Interviewer: The target is a bacterial DNA-binding helix-turn-helix protein, or possibly one domain of it: MVKKTYNIDVVLQALSDPTRRQVIERLGMGPASVSDLAAPFSMAMPSFMQHLDILESAQLIYTEKVGRVRICYLNQNPFSVMESWLQVQKSLWETRLNQLDSFLLKTKGKKI

The starting minibinder is: GPRRRRLSAAEVEADLARLRELAPRAKELLADPSSMAYIFFPDFPEPGPGPFYPLDPAVGREFREVIAEIAEILRRQ

Where do they meet?

Designer: On a mostly helical site that includes target L12, W85, L86, W93, L97 and L100. Nothing here has been made or assayed; structures and outcomes alike are computed.

Interviewer: The starting design is the current lead. Binder L30 rests against target K90, W93 and E94. Is L30D predicted to help or hurt?

Designer: It hurts badly, leaving no reliable bound arrangement. A short, charged aspartate probably cannot replace leucine against the target's tryptophan, and target E94 may repel it.

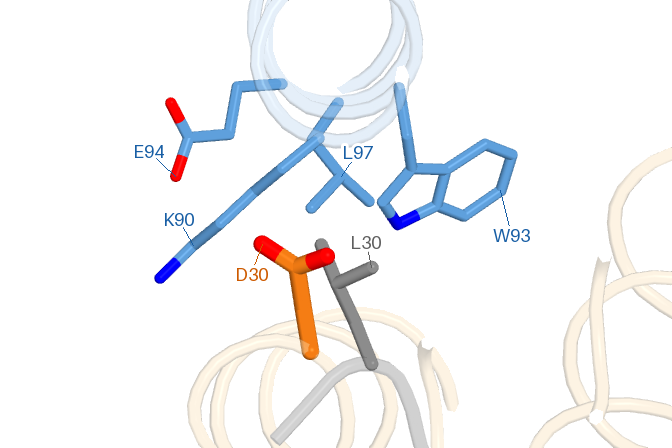
L30D, with the old side chain gray, the new one orange, and target K90, W93, E94 and L97 blue. These views use one predicted model apiece and draw its polar contacts as dashes; the text counts only contacts that most of the models share.

Interviewer: Binder M36 touches target Q89, K90 and W93, while F52 has no stable partner. Should M36F/F52Y bind less or more avidly than the current lead?

Designer: About equally, by prediction. F36 adds target L86 and Y52 grazes the surface, while nearby contacts come and go. Neither change is kept.

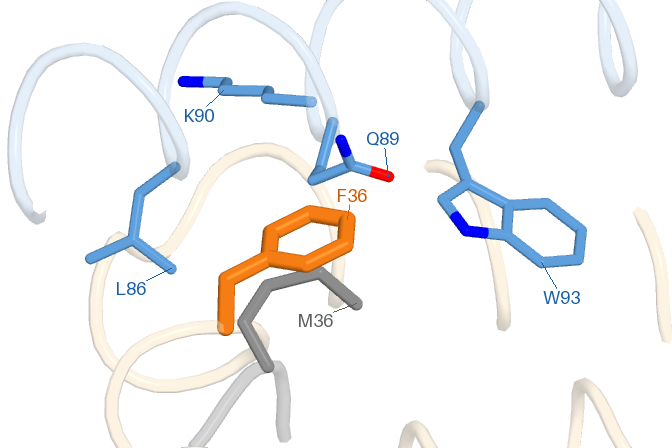
M36F beside target L86, Q89, K90 and W93.

Interviewer: Binder P47, in the loop, and V59, in helix 3, lack lasting target contacts. True or false: P47G/V59I weakens predicted binding.

Designer: False; it strengthens it, and this mutant becomes the current lead. Neither new residue engages the target, but binder P49, P51 and F52 gain target L15, F79 and M82, respectively. Glycine may let the loop settle, though either change could be responsible.

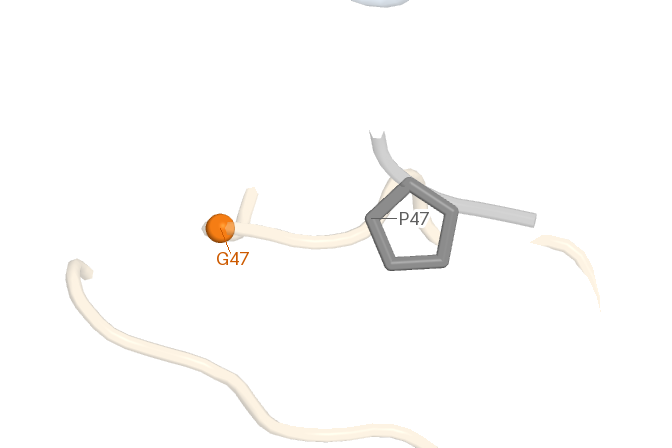
P47G, with the old binder overlaid on the new pose and no target residue nearby.

Interviewer: Binder F52 now lies against target F79, M82 and E83. What does F52N do to predicted affinity?

Designer: Reduces it. Asparagine holds no contact, and binder P49, P51 and L16 lose target L15, F79 and F103. The ring probably helps seat the loop on a nonpolar patch.

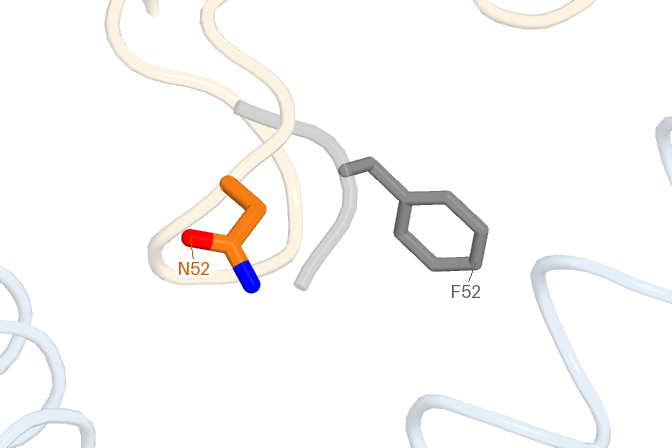
F52N, with the old binder overlaid on the new pose and no target residue nearby.

Interviewer: Binder F40, in helix 2, meets target W85, L86 and Q89. Does F40W help or hurt in the model?

Designer: Neither. Tryptophan keeps those partners, although binder P49 loses target L15. The larger ring seems to fit without adding anything, so F40 stays.

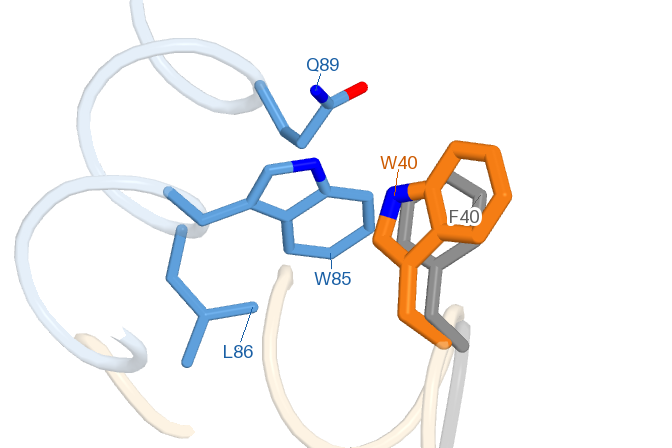
F40W beside target W85, L86 and Q89, with the old binder overlaid on the new pose.

Interviewer: Binder K27 touches target L97, hydrogen-bonds to N98 and forms a salt bridge with D101. Binder A37 grazes target L86, and I67 meets target W93. Is K27Q/A37D/I67A expected to bind less or more avidly?

Designer: Less avidly. Q27 keeps target L97 and hydrogen-bonds to D101, and the other two retain their partners, but the binder shifts and loop contacts drop away. The lost salt bridge, a charge beside leucine, or less bulk against tryptophan could each contribute.

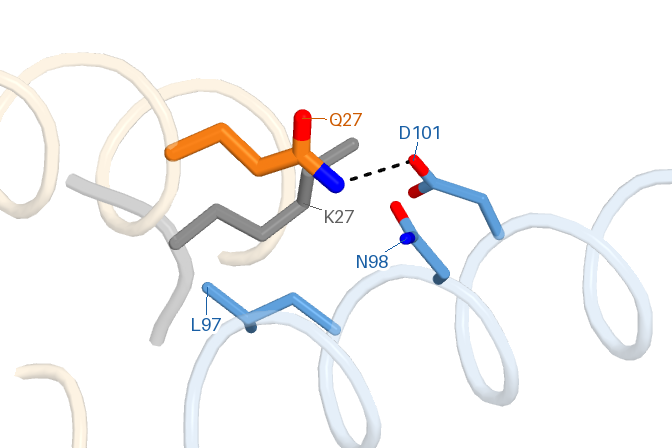
K27Q beside target L97, N98 and D101.

Interviewer: Binder L16, in helix 1, touches target F103. True or false: with L16M, predicted binding falls below the current lead's.

Designer: False; it is about the same. Methionine also reaches target F103, so either nonpolar chain seems adequate. L16 stays.

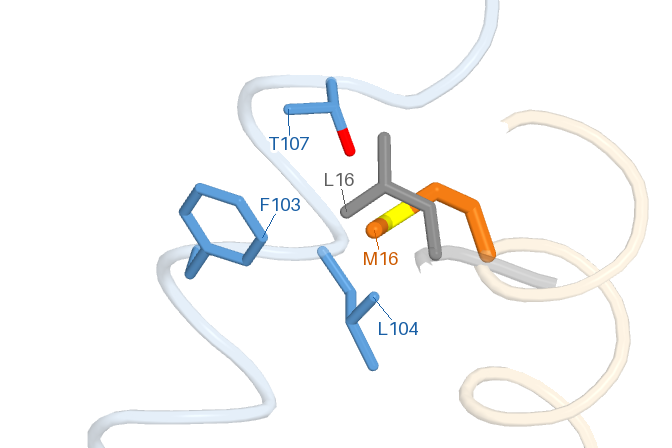
L16M beside target F103, L104 and T107.

Interviewer: Binder A37, in helix 2, only brushes target L86. What does A37F do to computed affinity?

Designer: Raises it, making this the current lead. F37 lies against target L12 and L86, probably filling nonpolar space that alanine leaves empty and aspartate would suit poorly. Binder F44 gains target L15 and S16, and P49 gains target L12, though F40 gives up target L86.

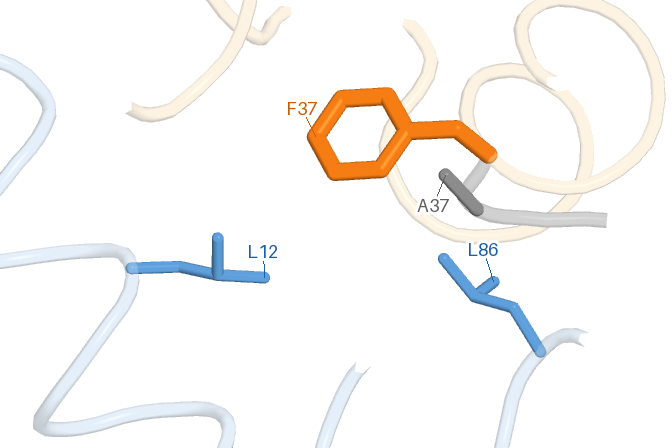
A37F beside target L12 and L86.

Interviewer: Binder A26 touches target L97, A31 skims target K90, and P45 meets target S16. Is A26F/A31W/P45Y predicted to help or hurt?

Designer: It hurts greatly. No dependable complex emerges, so contacts cannot explain why. The large rings may crowd helix 1, or losing proline may loosen the loop.

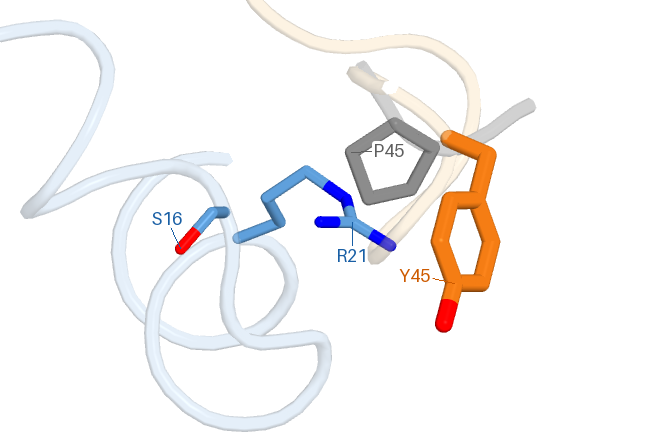
P45Y beside target S16 and R21, with the mutant overlaid on the earlier pose.

Interviewer: Binder L30 still meets target K90, W93 and E94, F52 touches target F79, and Y53 has no regular partner. Does L30Q/F52V/Y53N bind less or more avidly in the model?

Designer: Less avidly. Q30 hydrogen-bonds to the backbone of target K90 and touches E94 and L97, but leaves W93. Binder V52 and N53 hold no contacts. Lost packing on the target's aromatic rings is a plausible cause, though the changes are not separated.

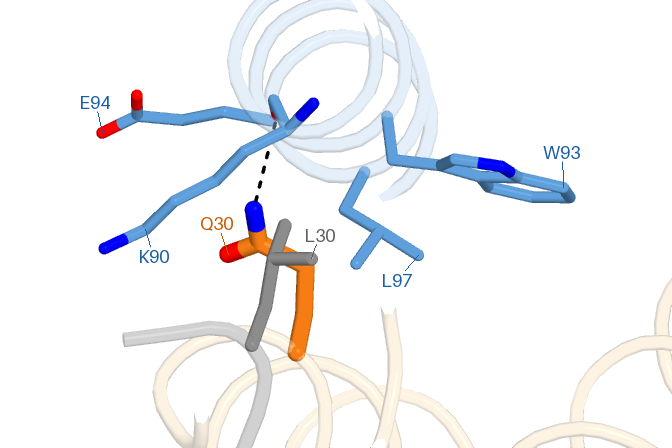
L30Q beside target K90, W93, E94 and L97.

Interviewer: Binder A23 touches target L100, while S35 and I39 make no consistent contact. True or false: A23E/S35A/I39L is predicted to bind less well.

Designer: False; predicted binding improves, and this becomes the current lead. L39 reaches target W93, and E23 keeps target L100 despite the like charge of nearby D101. A35 stays unengaged, while binder L16 gains target T107 and binder L74 gains target L100. Added packing may outweigh repulsion, but no single change can take the credit.

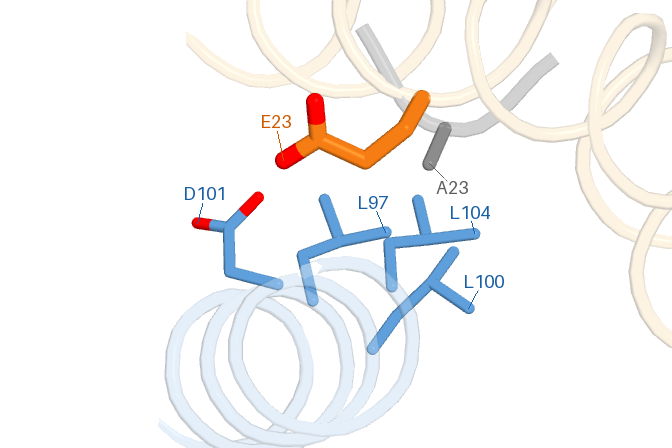
A23E beside target L97, L100, D101 and L104.

Interviewer: Binder L30 sits on target K90, W93 and E94, and loop residue F41 on target I8, L12 and W85. What does L30E/F41S do to expected affinity?

Designer: Reduces it sharply, and the binder can no longer be placed with confidence. Polar groups replace what look like hydrophobic anchors. That echoes L30D, though F41S's share is unknown.

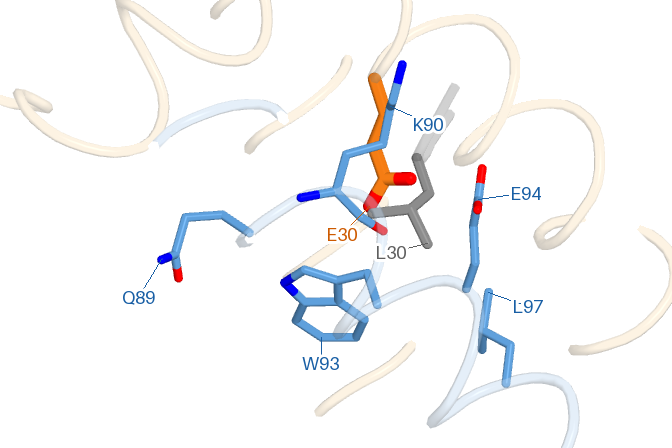
L30E beside target Q89, K90, W93, E94 and L97.

Interviewer: Binder Y53, in the loop, has no settled target contact. Does Y53S help or hurt predicted binding?

Designer: Neither. Serine finds no partner either, suggesting the ring matters little to the interface. The current lead stands.

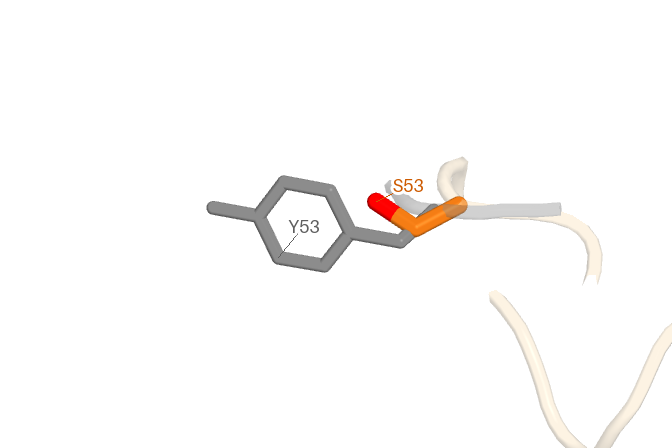
Y53S, with no target residue close enough to draw.

Interviewer: Binder L19 touches target L104, E23 touches target L100, and K27 meets target L97 and pairs with D101. Is L19F/E23D/K27I modelled to bind less or more avidly?

Designer: Less avidly. F19 spreads over target L100, D101 and L104, but D23 loses its packing while staying near target D101, and I27 cannot form the salt bridge. Binder L16 swaps partners and R20 leaves target L104. Uncompensated repulsion or disturbed helix packing may be responsible.

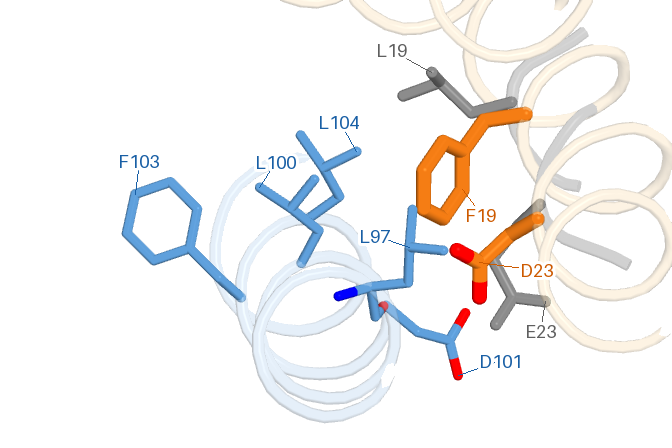
L19F/E23D beside target L97, L100, D101, F103 and L104.

Interviewer: Binder R20 and E23 touch target L104 and L100, near the like charges of target K108 and D101. Binder F40 meets target W85 and Q89. True or false: R20L/E23Q/F40H weakens computed binding.

Designer: False; it holds about level, and the changes are not kept. All three retain their packing partners, and Q23 also touches target D101 and hydrogen-bonds to the L97 backbone. Binder K27 trades its salt bridge for a hydrogen bond to target N98, and L16 loses target F103, perhaps offsetting the relief from repulsion.

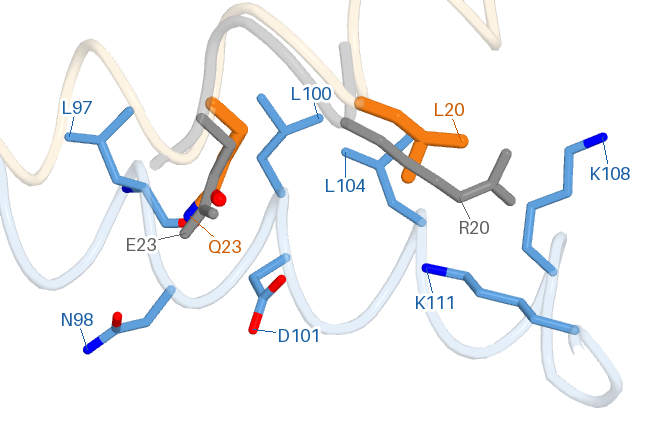
R20L/E23Q beside target L97, L100, D101, L104 and K108.

Interviewer: Binder K27 touches target L97 and pairs with D101, while P54 has no fixed partner. What does K27R/P54E do to predicted affinity?

Designer: Leaves it about the same, so the current lead stays. R27 keeps target L97, replacing the salt bridge with hydrogen bonds to that residue's backbone and to N98, apparently an even trade. E54 stays unengaged, and binder F52 gains target Q76.

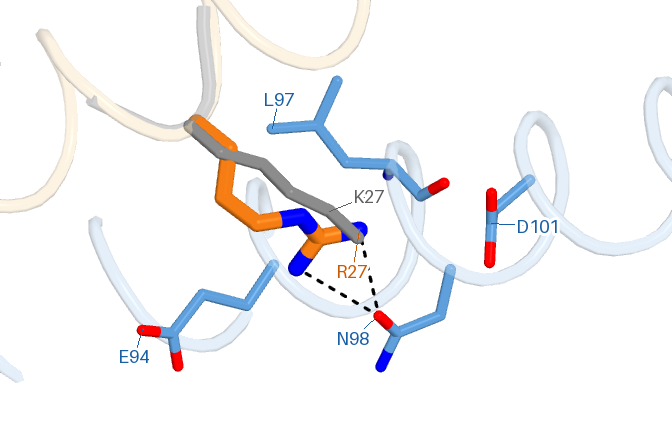
K27R beside target E94, L97, N98 and D101.

Interviewer: Binder loop residues E46 and Y53 make no sustained target contact. Is E46A/Y53S expected to help or hurt?

Designer: Neither. The replacements also find no partners, which probably explains the tolerance. They are not carried forward.

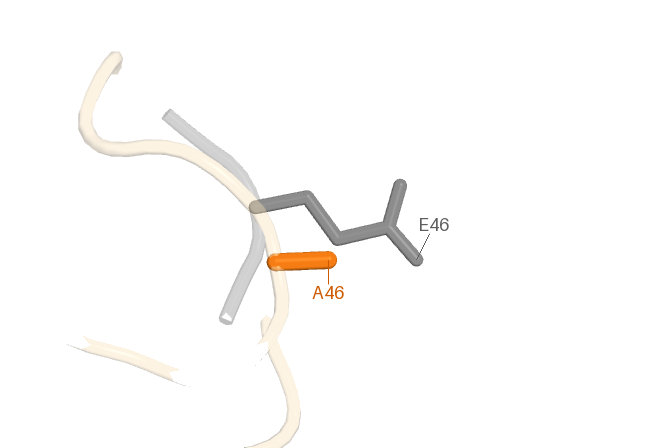
E46A, with no target residue close enough to draw.

Interviewer: Which design comes out best overall?

Designer: The one carrying A23E/S35A/A37F/I39L/P47G/V59I. It is predicted to bind far better than the start, with a confidently modelled interface. Its sequence is: GPRRRRLSAAEVEADLARLRELEPRAKELLADPSAMFYLFFPDFPEGGPGPFYPLDPAIGREFREVIAEIAEILRRQ

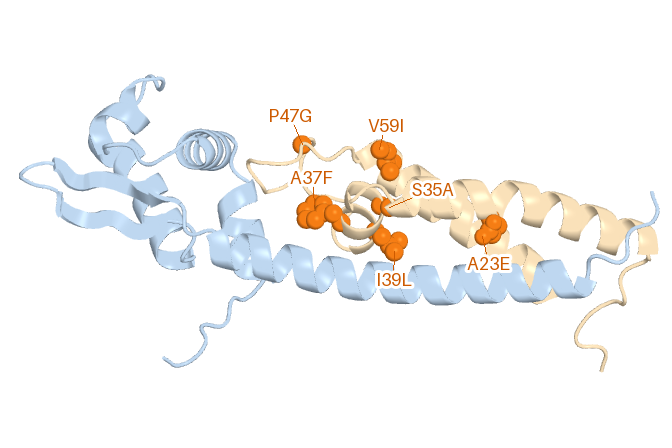
The final complex, with the target pale blue, the binder pale orange, and side chains that differ from the start as orange spheres.

Interviewer: What does this target want from a binder?

Designer: The predictions favor broad hydrophobic coverage. At the centre, that means leucine at binder position 30, with M36, L39, F63 and I67 also gathered around target W93. Binder L16, L19, I70 and L74 cover the target's L100, F103 and L104. Phenylalanines at binder 37, 41 and 44 meet target L12, and A37F is the only improvement traced to a single change. The binder's loop brings P49 and P51 onto target L15 and F79, and an aromatic ring at 52 appears to support it.

At the polar edge, the predictions favor lysine or arginine at binder 27, near target N98 and D101. Binder 40 accepts several aromatic rings, 16 accepts methionine, and 46, 53 and 54 tolerate the changes tried. The predictions disfavor charged or polar residues at binder 30 and asparagine at 52. Less certainly, because these changes come in groups, they also disfavor losing the ring at 41, removing the positive charge at 27, and adding bulky rings at 26, 31 and 45 together.